Designing an antibody Fv against a chorismate mutase domain-containing protein

The target is a chorismate mutase domain-containing protein: MRLDEIQSKTPVSDITKDIAFDKSLYQKVIKIINKRIKLGDLGAGAAKRSVIKRWKTGDRIAQGYNADLSKINLSISDVLK

The starting antibody, numbered sequentially along each chain: VH: QVQLVQSGAEVKKPGSSVKVSCKASGGTSETDSFSWVRQAPGQGLEWMGWIHIHNGNTNYAQKFQGRVIITADESSNTAYMELNSLKSEDTAVYYCAKLVWIDDDDDDDDDLDAETIWGQGTMVTVSS VL: DIVLTQTPLSLPVSLGDQASISCRSSQSLLDDNSILGLHWYLQKPGQSPKLLIYKISNRASGVPDRFSGSGSGTDFTLKISRVEAEDLGVYFCSQLGYDLVLTFGAGTKLELK

Backbone model:
Amino acid sequence: MRLDEIQSKTPVSDITKDIAFDKSLYQKVIKIINKRIKLGDLGAGAAKRSVIKRWKTGDRIAQGYNADLSKINLSISDVLK
Amino acid sequence: QVQLVQSGAEVKKPGSSVKVSCKASGGTSETDSFSWVRQAPGQGLEWMGWIHIHNGNTNYAQKFQGRVIITADESSNTAYMELNSLKSEDTAVYYCAKLVWIDDDDDDDDDLDAETIWGQGTMVTVSS
Amino acid sequence: DIVLTQTPLSLPVSLGDQASISCRSSQSLLDDNSILGLHWYLQKPGQSPKLLIYKISNRASGVPDRFSGSGSGTDFTLKISRVEAEDLGVYFCSQLGYDLVLTFGAGTKLELK
């Protein structure tokens, strides 16, 4: 198992299950993913599609977004800092 | 205005290699990338690969994987494309293209926007 | 893997004609599949491609208003209301994927009858 594969599987934080995922947080998530796209992270496009799909279908549960971010070695915590 | 200047035309024999340079004017950004695109005579445009000049990461089209090497020198704002084991089918004009992101510091702007700037092209002819 | 299919590949015209060029993508180019939407380039002999239309319908700086782009999703069209001699050349549609791969149509040669 490669080091970057291990890092890309950052576990979902339990604290995210109580966070309301509002439009402000959605916009911050999109911004951080866009930065990864600009840096050539080949997985960032897929993450963006998953995040947009969740938002458009009305999903407001942070755990799913955190899972999408974990595919590119990010978390909701990274977005909130 | 950013301009890309490529190295001059080359005539090569089959089995040899060619290395084309592309120097960009202006400043650099950590998100800058250069693509290489070729066009055989009378044919369309074919993407070969890109490099991010700041971190050196590359992505190659599968057709060229193993034959193309794209490198960069951030200090001189220059990208290079080396194509090995040349065949007559590799005769083409080789373009570099720089992807420059338009800054979106606006808090409400979540759209990506970019400009693609092309070099003048480098003719590489492969003949015996 | 987005594939752009242009039709026609050759479009013979007389000066003053209206011209229409089609580009069809294998997948929708809405925000979640393409970064910049569809671009159109004009390439004249011996020159690099020059941007004509960006983001489907926006004319690049200096491009005359006889050029217009339209479309959505998978189907896109470039129209020239009155062809002039300076418009002759090869037209390419293009898009930029989220993997930063540039994709091109095969080109449409606009040429005199």

All structures and binding effects here are computed predictions, and none has been measured.

1. Is predicted binding enhanced by heavy-chain W50D and D106S? Result: No, diminished, so the starting design remains our baseline. There, Trp50 rests against target Gly40 and Leu42, and Asp106 makes a backbone hydrogen bond with target Lys31. The variant has no reliable placement on the target. Trading a broad aromatic ring for a small charged group plausibly costs packing, but we cannot separate the two substitutions.

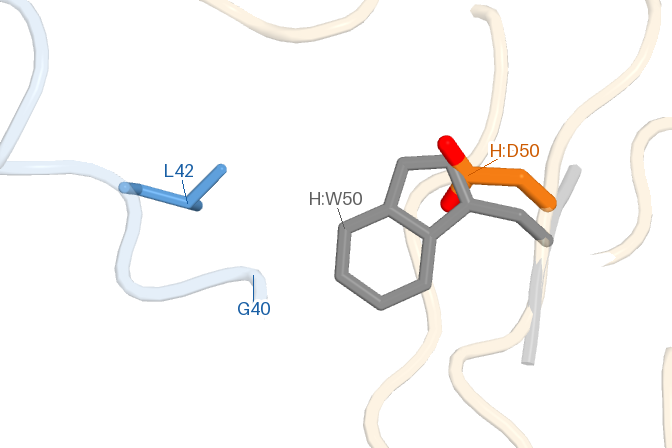
Heavy-chain W50D, with the old side chain gray, the new one orange, and target Gly40 and Leu42 blue. In every panel, a dashed line is a polar contact in that particular model; the discussion ignores those that don't recur across predictions.

2. In which direction do heavy-chain D106G and light-chain N33Y shift affinity? Result: Neither; predicted affinity is about unchanged, and the baseline stays. Tyr33 lies against target Arg49, which Asn33 only grazes, while Gly106 gives up the backbone hydrogen bond with target Lys31. The gain and loss may cancel, or both may matter little.

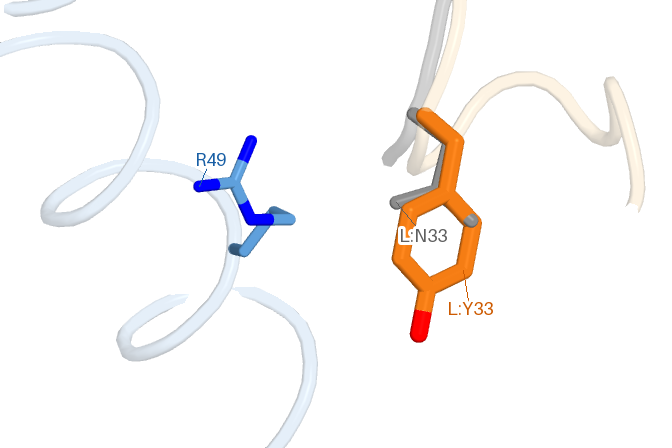
Light-chain N33Y beside target Arg49.

3. Say we put heavy-chain L112T and light-chain L100M into the binder. Gain, loss, or no real change? Result: A predicted loss. Leu112 nestles against target Asn34, Ile37 and Lys38, whereas the smaller, polar threonine only brushes Asn34 and Lys38. Met100, like the leucine before it, makes little contact. The binder shifts, forming new polar contacts but losing others, including the salt bridge from heavy-chain Glu30 to target Lys35. Poorer packing at 112 is a plausible cause.

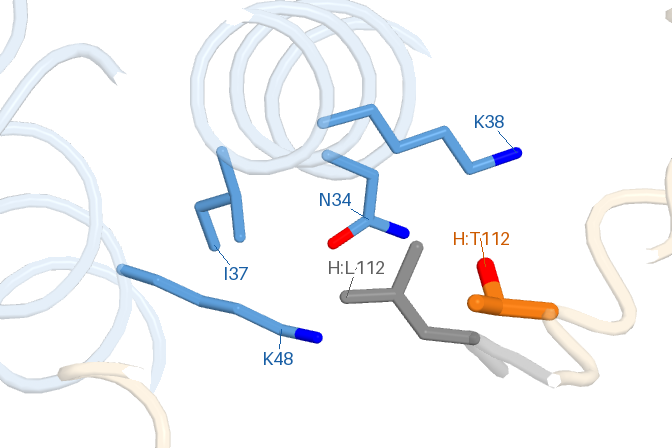
Heavy-chain L112T with target Asn34, Ile37, Lys38 and Lys48.

4. Claim: heavy-chain T31S with light-chain Y98G binds better than the baseline. Agree or disagree? Result: Disagree; it is predicted to be about equal and is not kept. Thr31 sits against target Lys35, Lys38 and Leu39, and Tyr98 against target Ile37, Gly45 and Lys48. Their smaller replacements retain only glancing contact, and heavy-chain Glu30 also lets go of target Lys35 and Leu39. The contacts do not explain why this costs so little.

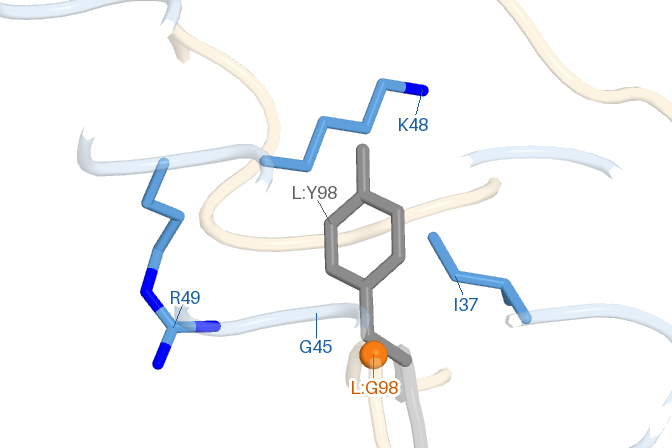
Light-chain Y98G with target Ile37, Gly45, Lys48 and Arg49.

5. How do heavy-chain L112K and light-chain L100P look for binding? Result: Very poor; predicted binding deteriorates sharply. No dependable complex emerges, so we reason from the baseline. Lysine would put a positive charge where Leu112 meets target Lys38. Proline could distort the light-chain loop that skims target Ile37 and Gly40. Either might be responsible.

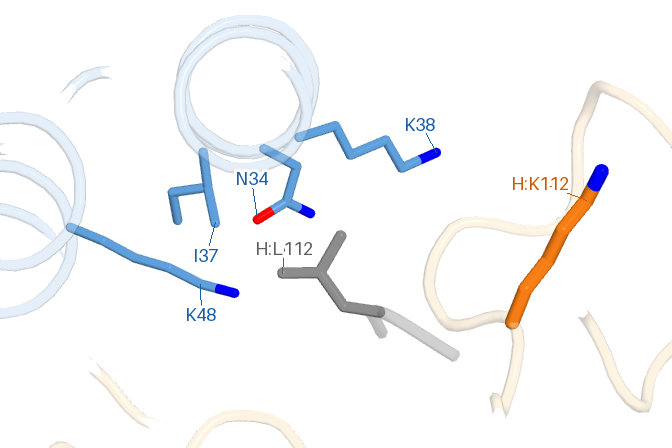
Heavy-chain L112K laid onto the baseline pose, with target Asn34, Ile37, Lys38 and Lys48.

6. Is binding enhanced by heavy-chain N59D, D107Y and L112F? Result: No, it is predicted to diminish. Tyr107 trades a salt bridge with target Lys31 for packing along Lys31, Lys35 and Lys38 and a backbone hydrogen bond with Asn34. Phe112 meets the same target residues as leucine. Asp59 loses a faint contact with target Leu42, and heavy-chain Asp110 leaves target Ile30. With so much packing kept or added, the contacts offer no clear explanation.

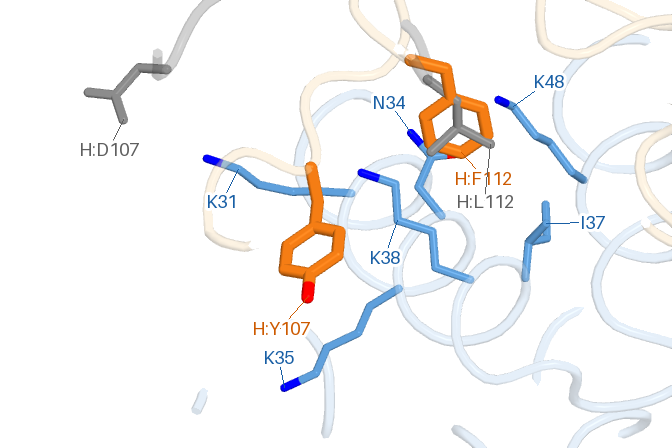
Heavy-chain L112F and D107Y with target Lys31, Asn34, Lys35, Ile37 and Lys38.

7. Which way does affinity move with heavy-chain T31V and D106A plus light-chain L100I? Result: Downward; predicted affinity drops. Ile100 gains packing against target Gly40 and Leu42. However, Val31 loses threonine's hold on target Lys35, Lys38 and Leu39, and Ala106 loses the backbone hydrogen bond with target Lys31. The binder moves, bringing heavy-chain Ile102 onto target Asn34 and Ile37 and disengaging heavy-chain Glu30. The new contacts apparently fail to repay the old.

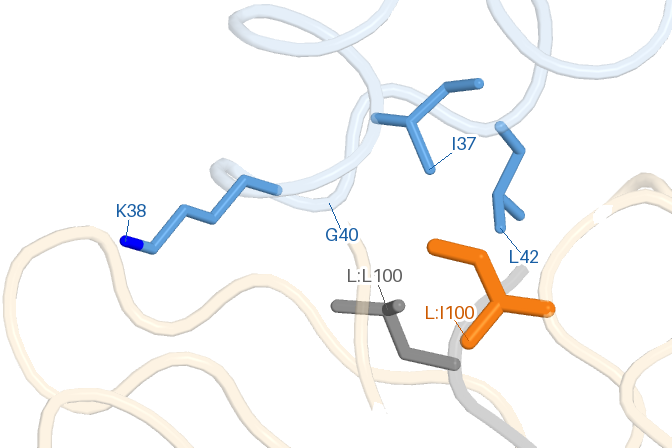
Light-chain L100I with target Ile37, Lys38, Gly40 and Leu42.

8. Say we introduce heavy-chain D107W and light-chain D32Q. Gain, loss, or no real change? Result: No real change in predicted binding, so neither is kept. Trp107 forfeits the salt bridge with target Lys31 and scarcely reaches target Gln27. Gln32 stays against target Arg49, adding a backbone hydrogen bond there and contact with target Ile52. Light-chain Asn33 also hydrogen-bonds to that arginine. These gains may offset the lost salt bridge and some packing lost elsewhere.

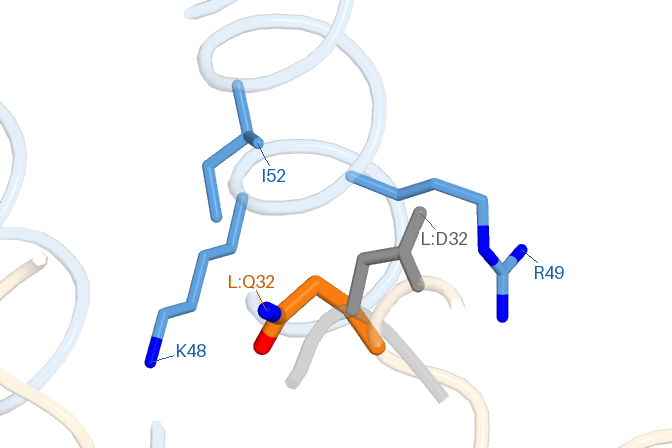
Light-chain D32Q with target Lys48, Arg49 and Ile52.

9. Claim: heavy-chain T116I with light-chain D31Y beats the baseline. Agree or disagree? Result: Disagree; modelled binding is about equal, and the baseline stands. Neither threonine nor isoleucine at 116 makes lasting contact with the target. Asp31 makes none either, and Tyr31 merely grazes target Lys56. Added hydrophobic surface presumably offers little when it remains unburied.

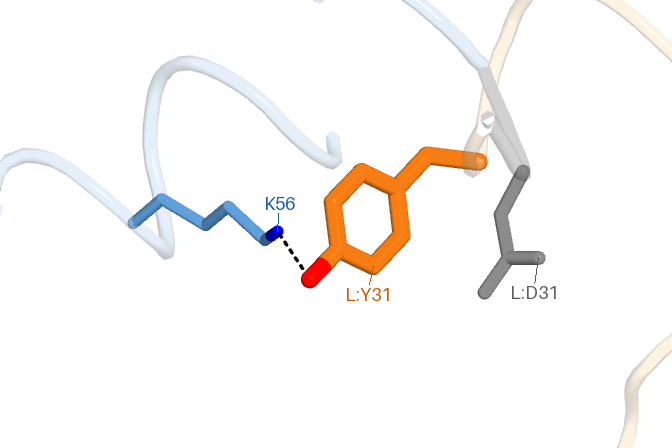
Light-chain D31Y beside target Lys56.

10. How do heavy-chain D104S and L112E look for binding? Result: Poor; computed binding deteriorates. Position 104 has no stable target contact before or after. Glu112 forms a salt bridge with target Lys38 but gives up leucine's packing against target Asn34, Ile37 and Lys38. The binder repositions, and its losses include the salt bridge from heavy-chain Glu30 to target Lys35. A complementary charge seems a poor substitute for leucine's fit.

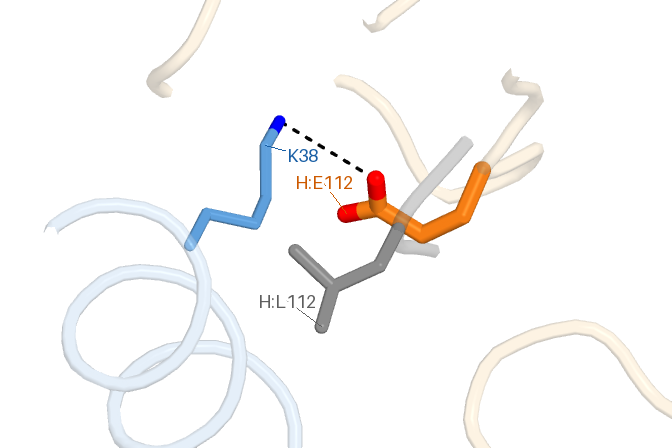
Heavy-chain L112E beside target Lys38, with the old binder laid onto the new pose.

11. Is binding enhanced by heavy-chain D108E with light-chain Y98L and L100F? Result: Yes, predicted binding is enhanced, and this becomes the baseline. Phe100 presses against target Ile37 and Leu42, where leucine made only marginal contact with the target. Leu98 keeps target Gly45 and exchanges Ile37 and Lys48 for Arg49, while position 108 stays unengaged. Heavy-chain His52, Asn55 and Asn57 gain hydrogen bonds to the target backbone at Leu39 and Gly40, although heavy-chain Glu30 loses its salt bridge and Asp110 its packing. An aromatic ring meeting hydrophobic side chains is an attractive explanation, but the credit belongs to the set.

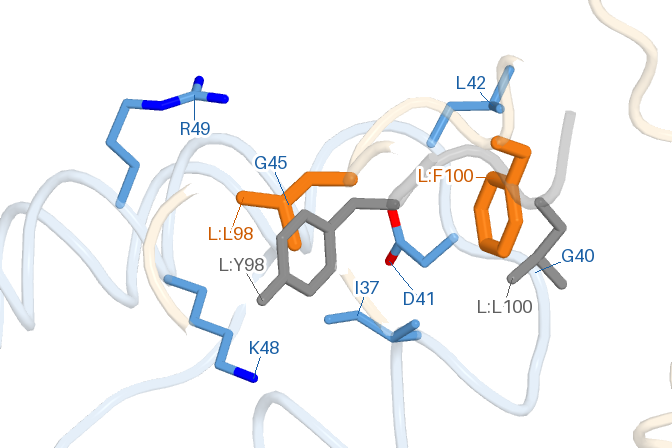
Light-chain Y98L and L100F with target Ile37, Gly40, Leu42, Gly45, Lys48 and Arg49.

12. In which direction do heavy-chain T116H and light-chain D99Y shift affinity? Result: Upward; predicted affinity rises, and both join the baseline. Asp99 has no lasting target contact, but Tyr99 settles against target Leu42, a greasy side chain better suited to a ring than a carboxylate. His116 remains out of steady contact, though an indirect effect is possible. Heavy-chain Asp110 regains target Ile30, while the heavy-chain Asn55 hydrogen bond to target Gly40 and a salt bridge from light-chain Asp32 to target Lys56 disappear.

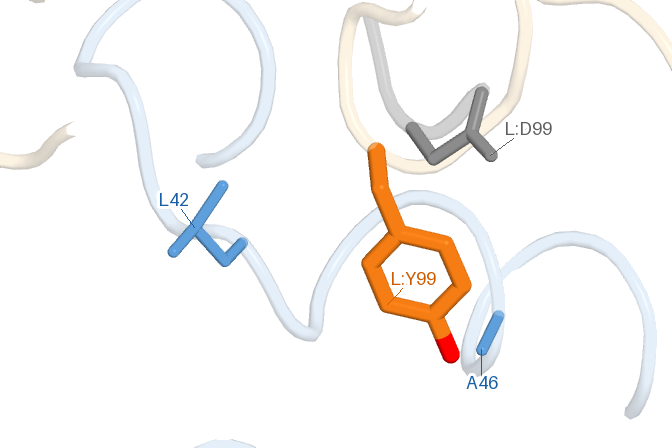
Light-chain D99Y with target Leu42 and Ala46.

13. Say we build in heavy-chain N57Y and L112V. Gain, loss, or no real change? Result: A large predicted loss. The variant cannot be positioned with confidence. In the baseline, Asn57 hydrogen-bonds to the backbone of target Gly40, a job bulky tyrosine may be unable to do. Valine, shorter than leucine, may also fall short of target Asn34, Ile37 and Lys38.

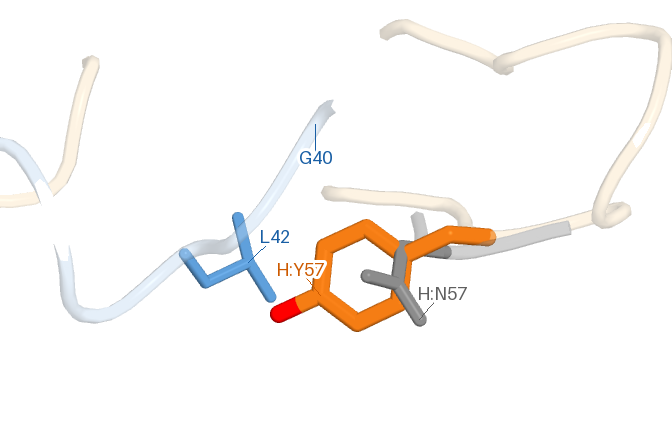
Heavy-chain N57Y laid onto the baseline pose, with target Gly40 and Leu42.

14. Claim: heavy-chain N55Y with light-chain L98Q and Y99I improves on the baseline. Agree or disagree? Result: Disagree; it is predicted to bind far worse. In the baseline, Asn55 hydrogen-bonds to the backbone of target Leu39, Leu98 lies against target Gly45 and Arg49, and Tyr99 covers target Leu42. Disturbing them together may be too much, but without a trustworthy model of the variant's complex we cannot say which contacts survive.

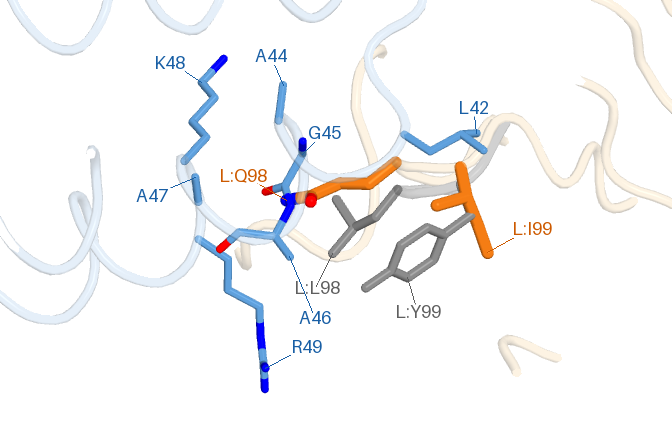
Light-chain L98Q and Y99I laid onto the baseline pose, with target Leu42 and Ala44 through Arg49.

15. How do heavy-chain L112I and light-chain D32S look for binding? Result: Very poor; predicted binding falls steeply, and the binder's placement is uncertain. Isoleucine matches leucine in size but branches nearer the backbone, so shape may matter against target Asn34, Ile37 and Lys38. Serine also removes the negative charge that Asp32 holds beside target Arg49, so isoleucine cannot take all the blame on this evidence.

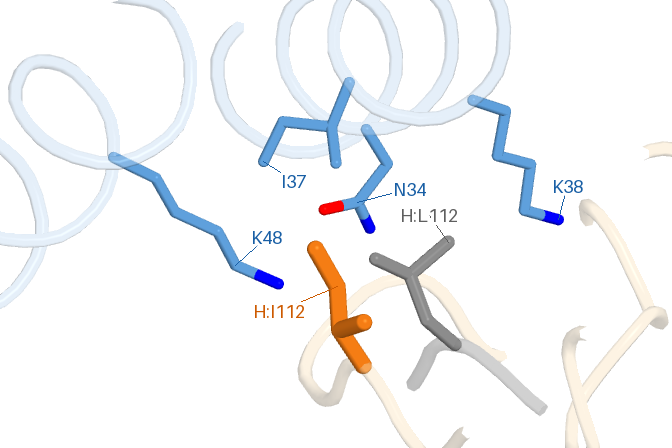
Heavy-chain L112I with target Asn34, Ile37, Lys38 and Lys48.

16. Is binding enhanced by light-chain Y99L and F100W? Result: No, predicted binding is diminished. Leu99 only skims target Leu42, which tyrosine covers. Trp100 keeps target Ile37 and Leu42 and adds a hydrogen bond to the Ile37 backbone, but loses Gly40. Heavy-chain Trp50 and Trp101 lose packing with target Gly40 and Ile37, respectively. The larger ring may crowd its neighbours while the smaller leucine leaves a gap, and new polar contacts from light-chain Asp32 apparently do not compensate.

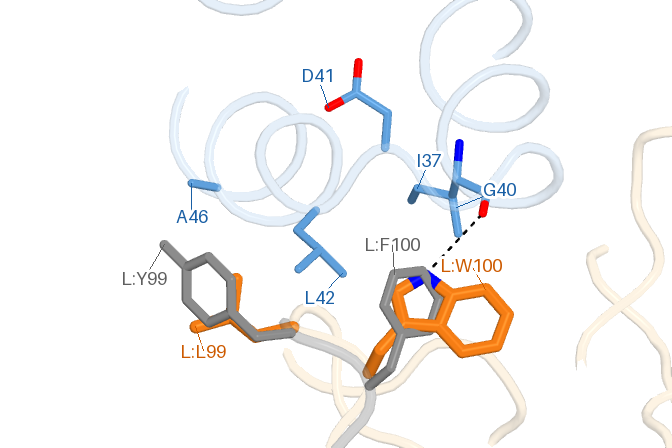
Light-chain F100W and Y99L with target Ile37, Gly40, Asp41, Leu42 and Ala46.

17. Which way do heavy-chain D110M and light-chain I35L move affinity? Result: Upward; predicted affinity rises, and both are kept. Met110 retains aspartate's contact with target Ile30 and backbone hydrogen bond with target Asn34, and extends across target Gln27 and Lys31. Leu35 meets target Ile37, as isoleucine does. Methionine's flexible, nonpolar chain plausibly suits this helix face, though its effect is not isolated.

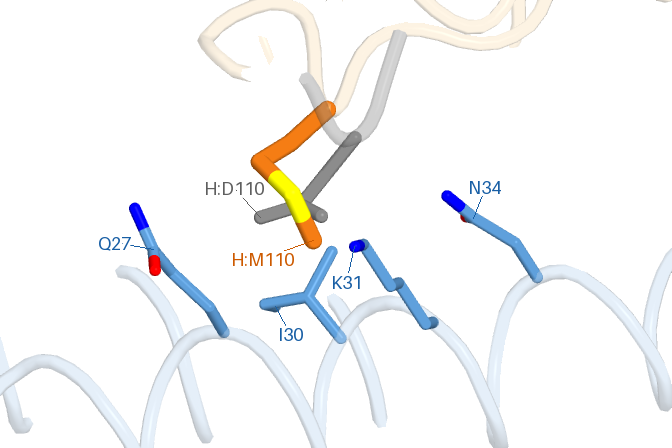
Heavy-chain D110M with target Gln27, Ile30, Lys31 and Asn34.

The best design comes from round 17 and carries heavy-chain D108E, D110M and T116H with light-chain I35L, Y98L, D99Y and L100F. It is predicted to bind far better than the start, with a confidently modelled interface.

Its sequence: VH: QVQLVQSGAEVKKPGSSVKVSCKASGGTSETDSFSWVRQAPGQGLEWMGWIHIHNGNTNYAQKFQGRVIITADESSNTAYMELNSLKSEDTAVYYCAKLVWIDDDDDEDMDLDAEHIWGQGTMVTVSS VL: DIVLTQTPLSLPVSLGDQASISCRSSQSLLDDNSLLGLHWYLQKPGQSPKLLIYKISNRASGVPDRFSGSGSGTDFTLKISRVEAEDLGVYFCSQLGLYFVLTFGAGTKLELK

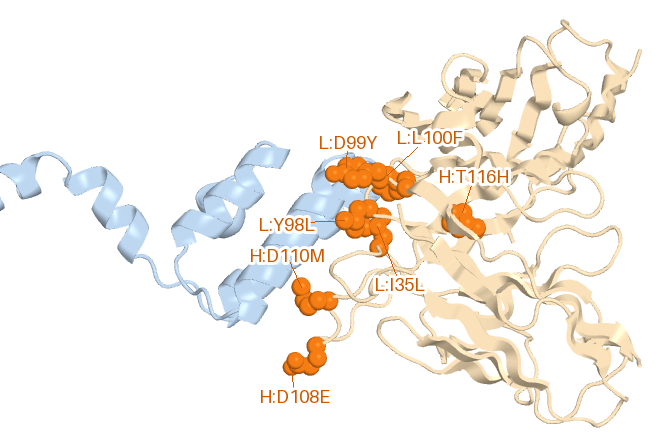
The final complex, with the target pale blue, the binder pale orange, and side chains that differ from the start as orange spheres.

So what does this target want? The predictions favor well-fitted hydrophobic side chains along its helix from Gln27 to Leu39: methionine at heavy-chain 110, tryptophan at heavy-chain 101, and leucine at heavy-chain 112 and light-chain 35. Around the target's Gly40 and Leu42 loop, they favor aromatic rings, namely heavy-chain Trp50 and light-chain Tyr99 and Phe100. Polar heavy-chain His52, Asn55 and Asn57 hydrogen-bond to the target backbone from Lys38 to Gly40. Target Arg49 takes packing from light-chain Leu98 and polar contacts from light-chain Asp32 and Asn33.

The predictions argue most consistently against replacing heavy-chain Leu112: variants with threonine, lysine, phenylalanine, glutamate, valine or isoleucine all fare worse. They also disfavor variants with aspartate at heavy-chain 50, tyrosine at heavy-chain 55 or 57, or light-chain Leu99 paired with Trp100. Salt bridges to target Lys31 and Lys35 appear dispensable, since the best design has neither. Because every round combines substitutions, each of these single-position preferences remains an inference.